# Fitting a minibinder to a nucleoside triphosphate pyrophosphatase

How does a small protein grip a surface where greasy side chains sit among charges and exposed backbone? It has to cover the hydrophobic parts without leaving polar groups buried and unpaired. That is the problem at this site on a nucleoside triphosphate pyrophosphatase from the Parcubacteria group, possibly one domain of a larger protein.

All structures and binding changes here are computed by a model, not measured.

Target: MKIILGSQSENRKHILTEAGYVFDVMVSNIDEKAIRHEDLYELPLRLSKAKAEALLPRIKEPAFLITADQVVVWNGELREKPANAEEARRYLETFSGSEYPAECVNGITVTNTENGKSLTEREMSKVFFSQIPQETIEMFLQSGIGFQKAGGFDANHPILKSFTRIEGTLDSVLGMPLDLVKRLLNEVT

Starting binder, 63 residues: NQFNPADQKIVAELVRFMKEAQRQPEKAPALIKKLLQDPKFAYMPDVAEFARRMAETLKRKLS

Predicted starting complex, target first:
């Protein structure tokens, strides 16, 4: 049965491709900022569900729809995609050498359009940062990649990854927790 | 998934050199190519590729 990934994320596409999946991409274009929740760990579940709900009316064939969202929570602070360079810099400067990890909280929704089954589940990994030299922070900011990432970082980026330590898995940190996705695909069959 | 202080030092050195290369954007690809001849970068091909790509970007934004 066809797999549809409801994300434009390069990391999610790459992870799913490297795992041997063939899939189409659809973009939901929902207003993510309009969806809030006081429990920051619930927010990505709600967002992944909302993305699925936006896409489902456009799917006219039997398919597995995978939608995902990730937020980063640091010391109780929600860290979505940085709105500007000042915010992106603040994120990295406060991660640098912190005793608190970046908590990468994934919400994954898998929907089977043939039988109508839909499951949503949370999954989390943690990223700890050693002290990052200011020049390295500035070089990463100049790359621009952090603006597309919750928390303003990419743990796999060549100039950042030696300053990170992951509790969990890299695919989870990058936004596509493969073990969870595989289990949900089986469970909606 | 462990901190690697030796790799951190190599990255920090590269970043300092890239900042200096920014002052000479037309020459940045040649300067970075010469820097990357140092064998300590042989274990970090993704870092080397980032540096090469960044140097080409600096050249394309010629002053």

Each mutant is built on and compared with the template, the best design so far. All mutations are in the binder.

## Gln22Met

What if a glutamine in helix 1 becomes nonpolar?

Result: Computed binding is essentially unchanged, so the template stays. A hydrogen bond to target Gln142 gives way to packing against target Met139, while binder Met54 shifts from Met139 to target Gln142 and Ser143. Gains and losses appear to cancel.

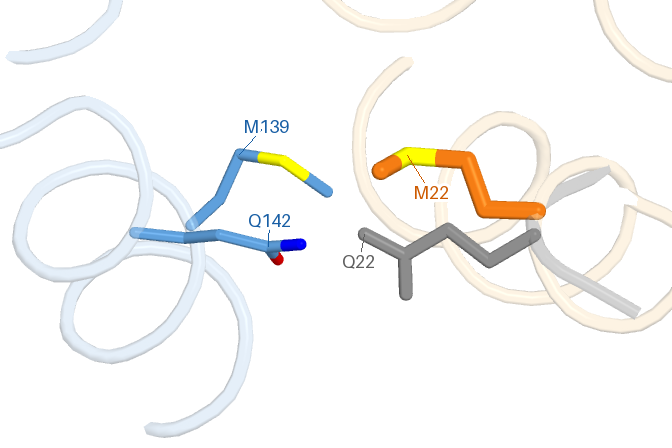
Gln22Met beside target Met139 and Gln142, with the old side chain gray, the new one orange and target residues blue. These views use one predicted model apiece and draw its polar contacts as dashes; the text goes by what most predictions agree on, which may be fewer bonds.

## Gln22Lys/Asp46Leu

What about adding a positive charge to helix 1 and removing a negative one from a loop?

Result: This is a far poorer predicted binder, with no reliable pose. In the template, Gln22 hydrogen-bonds to target Gln142 and Asp46 forms a salt bridge with target Lys161. Leucine cannot pair that charge, but either mutation could be responsible.

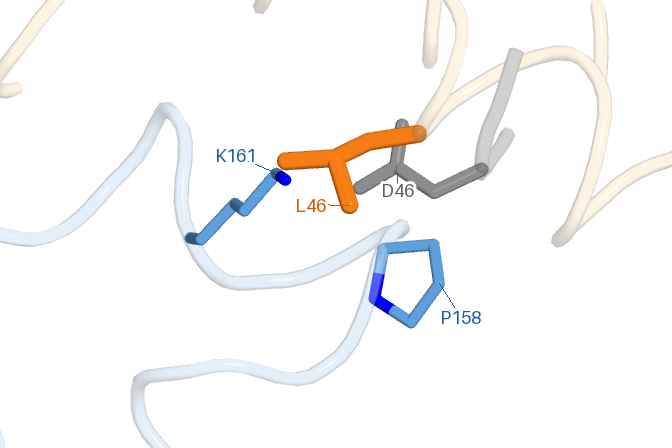
Asp46Leu near target Pro158 and Lys161.

## Phe3Val

How does a smaller side chain fare in the N-terminal loop?

Result: The modelled interaction gets weaker. Phe3 lies against target Phe128, Phe129, Ser130, Phe163, Thr164 and Arg165. Valine only grazes this patch and loses Phe128 and Phe129, probably because it is too short.

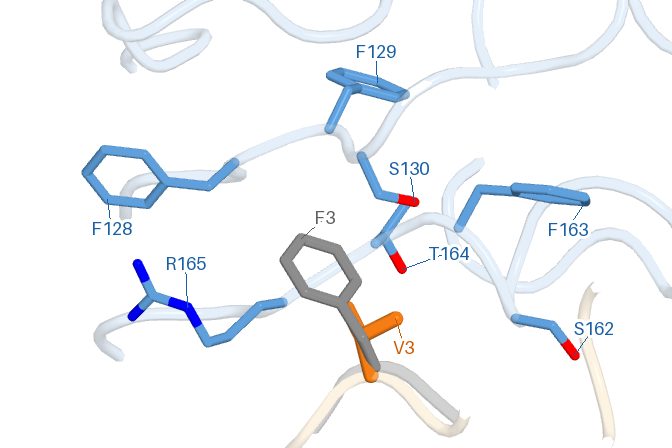
Phe3Val with target Phe128, Phe129, Phe163 and their neighbors.

## Gln8Leu

Can leucine replace an amide early in helix 1?

Result: Computed binding goes down sharply, and the model cannot place the binder with confidence. Gln8 hydrogen-bonds to target Ser130 and the backbone of Ser162. Leucine offers similar bulk but neither bond, which likely explains the drop.

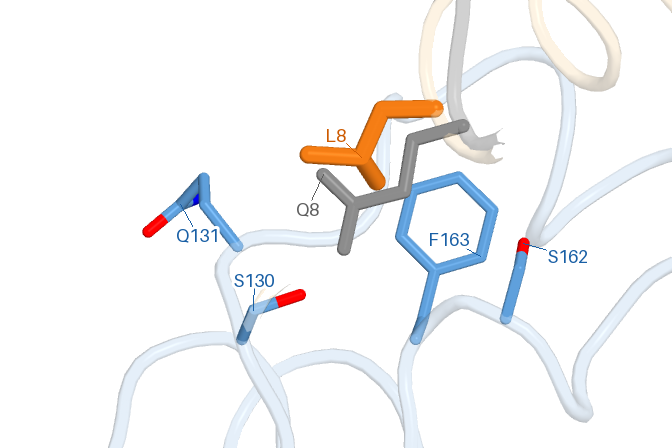
Gln8Leu near target Ser130, Ser162 and Phe163.

## Arg16Lys

Does it matter which positive residue sits midway along helix 1?

Result: The modelled interaction holds about level, and the template stays. Both side chains merely brush target Glu135, so little seems to be at stake.

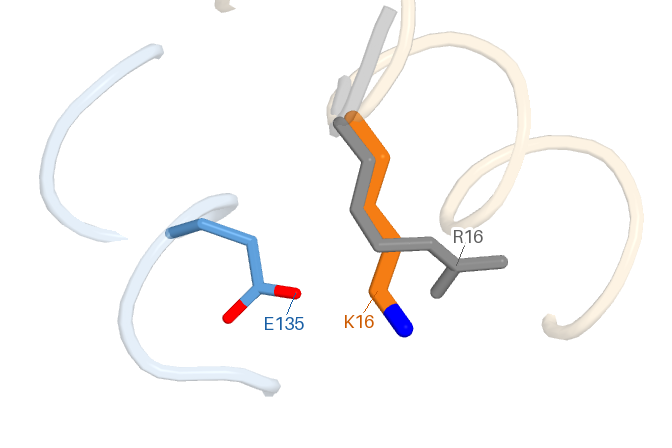
Arg16Lys beside target Glu135.

## Arg16Asn/Lys19Pro

What happens when two basic residues in helix 1 become asparagine and proline?

Result: The pair is predicted to destabilize the complex severely, leaving its arrangement uncertain. Template Lys19 rests against target Glu135, which Arg16 hardly reaches. Proline tends to disrupt helices and is the likelier cause, though it is not tested alone.

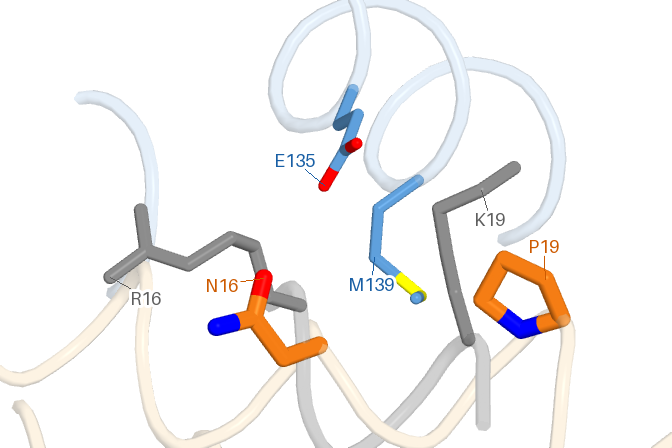
Arg16Asn/Lys19Pro near target Glu135 and Met139.

## Phe3Leu/Asp7Ser

How about leucine in the N-terminal loop, with serine in helix 1?

Result: Computed binding falls steeply, and no dependable pose emerges. Asp7 only skims target Ser162, whereas Phe3 covers the patch around target Phe163. Losing the ring is a plausible cause, but serine may contribute.

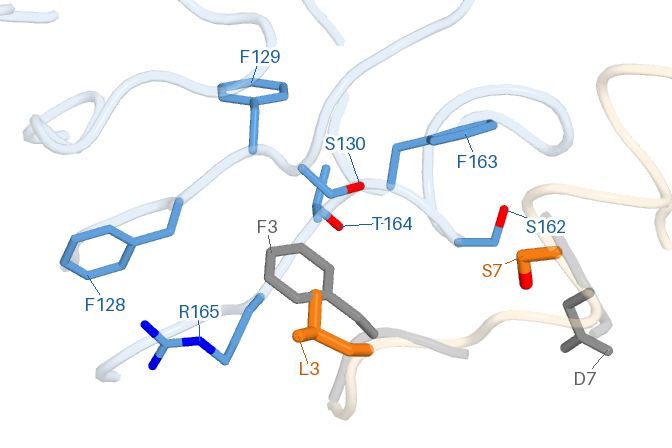
Phe3Leu/Asp7Ser near target Phe128, Ser162 and Phe163.

## Val11Leu/Asp46Glu

What does one extra carbon do, both in helix 1 and in a loop?

Result: The modelled interaction gets much weaker, with no settled pose. Template Val11 touches target Ile159, and Asp46 pairs with target Lys161. Both mutations preserve the chemistry, suggesting a problem of shape at one or both positions.

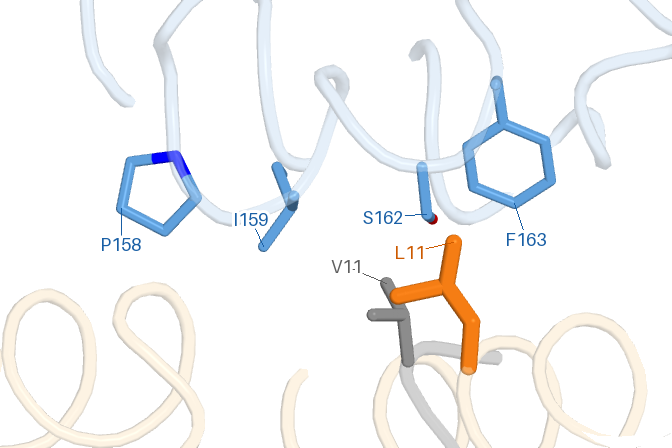
Val11Leu near target Pro158, Ile159 and Phe163.

## Lys19Phe/Gln22Met

What if neighboring turns of helix 1 both become hydrophobic?

Result: This mutant is a better predicted binder and becomes the template. Lys19 contacted target Glu135, while Phe19 also reaches Glu138 and Met139. Met22 gives up the hydrogen bond to target Gln142 for a light touch there and on Met139. Elsewhere, binder Asn4 gains a backbone hydrogen bond with target Ser162.

Gln22Met alone was neutral, which points to the ring covering more of the target helix, although Phe19 may need Met22 beside it.

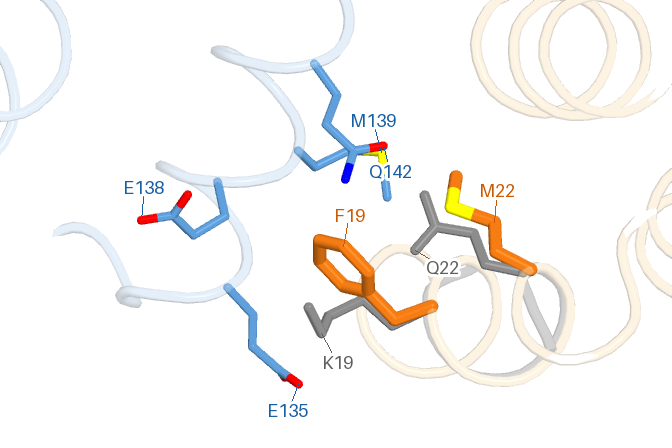
Lys19Phe/Gln22Met with target Glu135, Glu138, Met139 and Gln142.

## Phe3Val/Gln24Lys

How does valine at position 3 fare alongside a lysine in the loop after helix 1?

Result: Computed binding drops a long way, and the binder's placement is uncertain. Gln24 has no consistent target contact. Suspicion falls on Phe3Val, which was unfavorable alone, though lysine may deepen the loss.

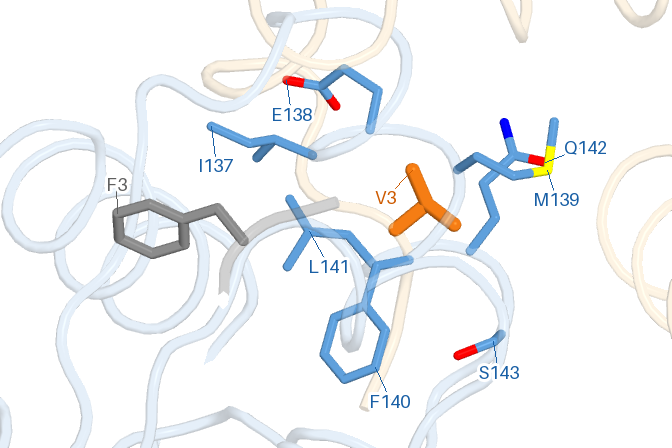
The Phe3Val mutation, with target residues Ile137 through Ser143 drawn.

## Phe3Val/Asp46Ser

And if that valine comes with serine in another loop?

Result: This is a much poorer predicted binder, lacking a trustworthy pose. It removes both the ring against target Phe128 and Phe129 and the charge paired with target Lys161. Serine's share of the loss is unknown.

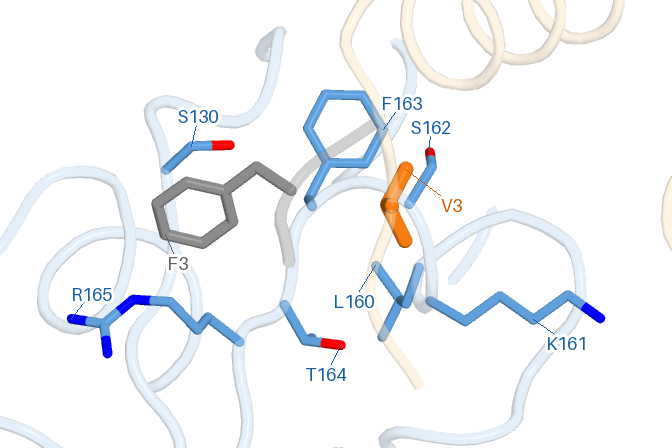
Phe3Val near target Ser130, Phe163 and Arg165.

## Gln8Met/Val11Leu

What do methionine and leucine do early in helix 1?

Result: They are predicted to destabilize the complex greatly, and no clear pose is found. Like leucine before it, Met8 cannot reproduce glutamine's hydrogen bonds to target Ser130 and Ser162. Leu11 might also crowd target Ile159, but it is never tested alone.

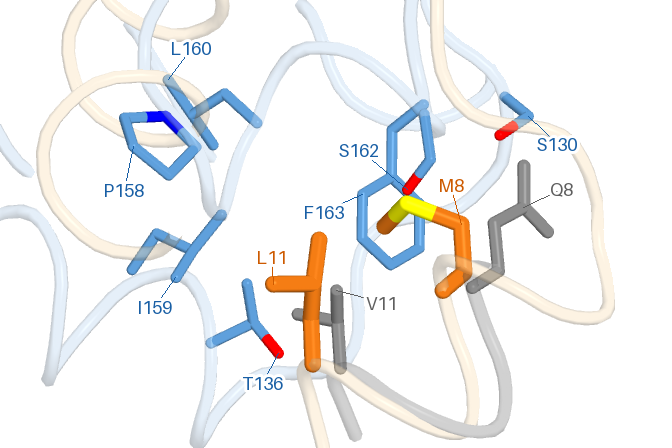
Gln8Met/Val11Leu near target Ser130, Ile159 and Ser162.

## Lys40Glu

What follows from reversing a charge in helix 3?

Result: Computed binding goes up, and this mutant becomes the template. Neither side chain makes steady target contact, so direct contacts do not explain the gain.

Elsewhere, binder Asn1 and Phe3 gain hydrogen bonds to the backbone of target Ala155 and Thr164, respectively. Binder Asp46 loses its salt bridge with target Lys161, which therefore looks dispensable in this pose.

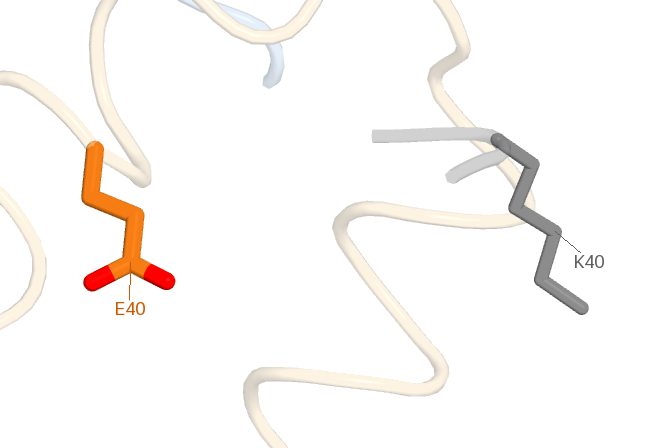
Lys40Glu, with no target residue close enough to be drawn.

## Phe3Trp

How does a larger ring fare in the N-terminal loop?

Result: The modelled interaction stays about the same, and the template keeps Phe3. Tryptophan covers the same patch and hydrogen-bonds to the backbone of target Phe128 and Phe163, but the backbone bond with Thr164 is lost. Either ring seems to fill the space.

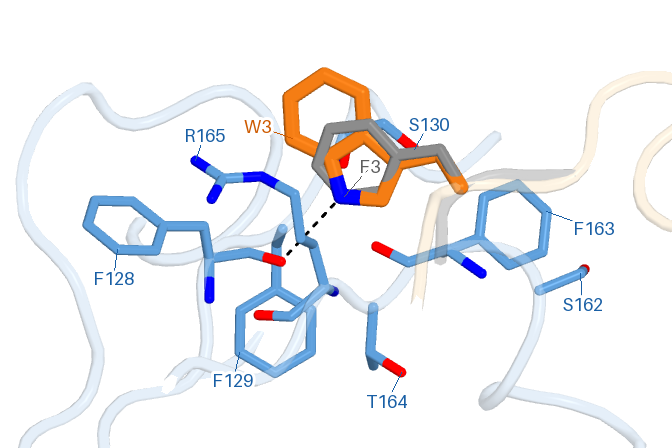
Phe3Trp with target Phe128, Phe163, Thr164 and their neighbors.

## Gln2Met/Pro45His

What if two loop residues become methionine and histidine?

Result: The modelled interaction gets far weaker, with no convincing pose. Template Gln2 lies against target Arg165, and the backbone of Pro45 hydrogen-bonds to target Lys161. Replacing proline may loosen that loop, but the two effects cannot be separated.

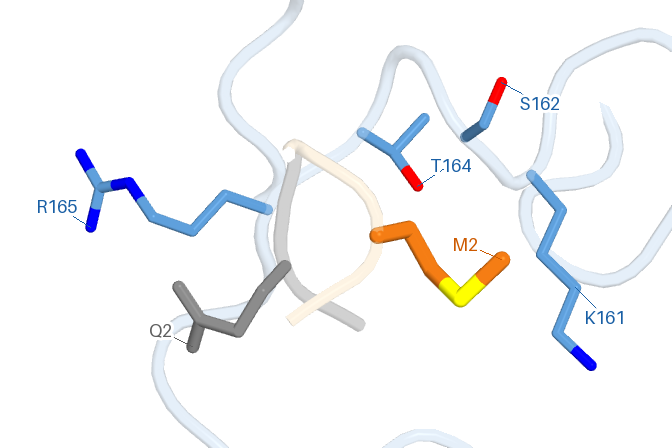
Gln2Met near target Thr164 and Arg165.

## The final design

The best design carries Lys19Phe/Gln22Met/Lys40Glu. It is a far better predicted binder than the start, and its interface is modelled with confidence.

Final binder: NQFNPADQKIVAELVRFMFEAMRQPEKAPALIKKLLQDPEFAYMPDVAEFARRMAETLKRKLS

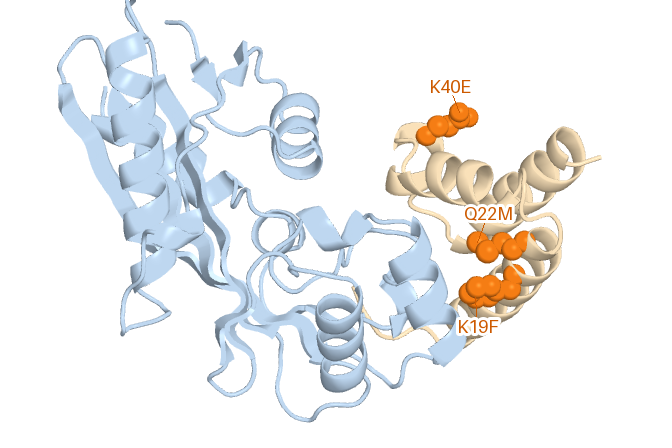
The final complex, with the target pale blue, the binder pale orange and side chains that differ from the start as orange spheres.

## What this target wants

The predictions favor an aromatic ring, phenylalanine or tryptophan, at binder position 3, against the patch formed by target Phe128, Phe129 and Phe163. They also favor glutamine at position 8, hydrogen-bonded to target Ser130 and Ser162.

Around target Met139, they favor hydrophobic cover, with binder Phe19 and Met22 joining Val15 and Met18. Binder Val11, Val47 and Phe50 cover target Pro158 and Ile159, though their individual importance is untested. Glutamate is preferred to lysine at binder position 40 for unclear reasons, while position 16 accepts arginine or lysine.

The predictions argue against a smaller aliphatic residue at binder position 3 or a nonpolar one at position 8. Proline within helix 1, a larger residue at position 11 and replacements for Gln2, Pro45 or Asp46 also call for caution, though that evidence comes only from double mutants.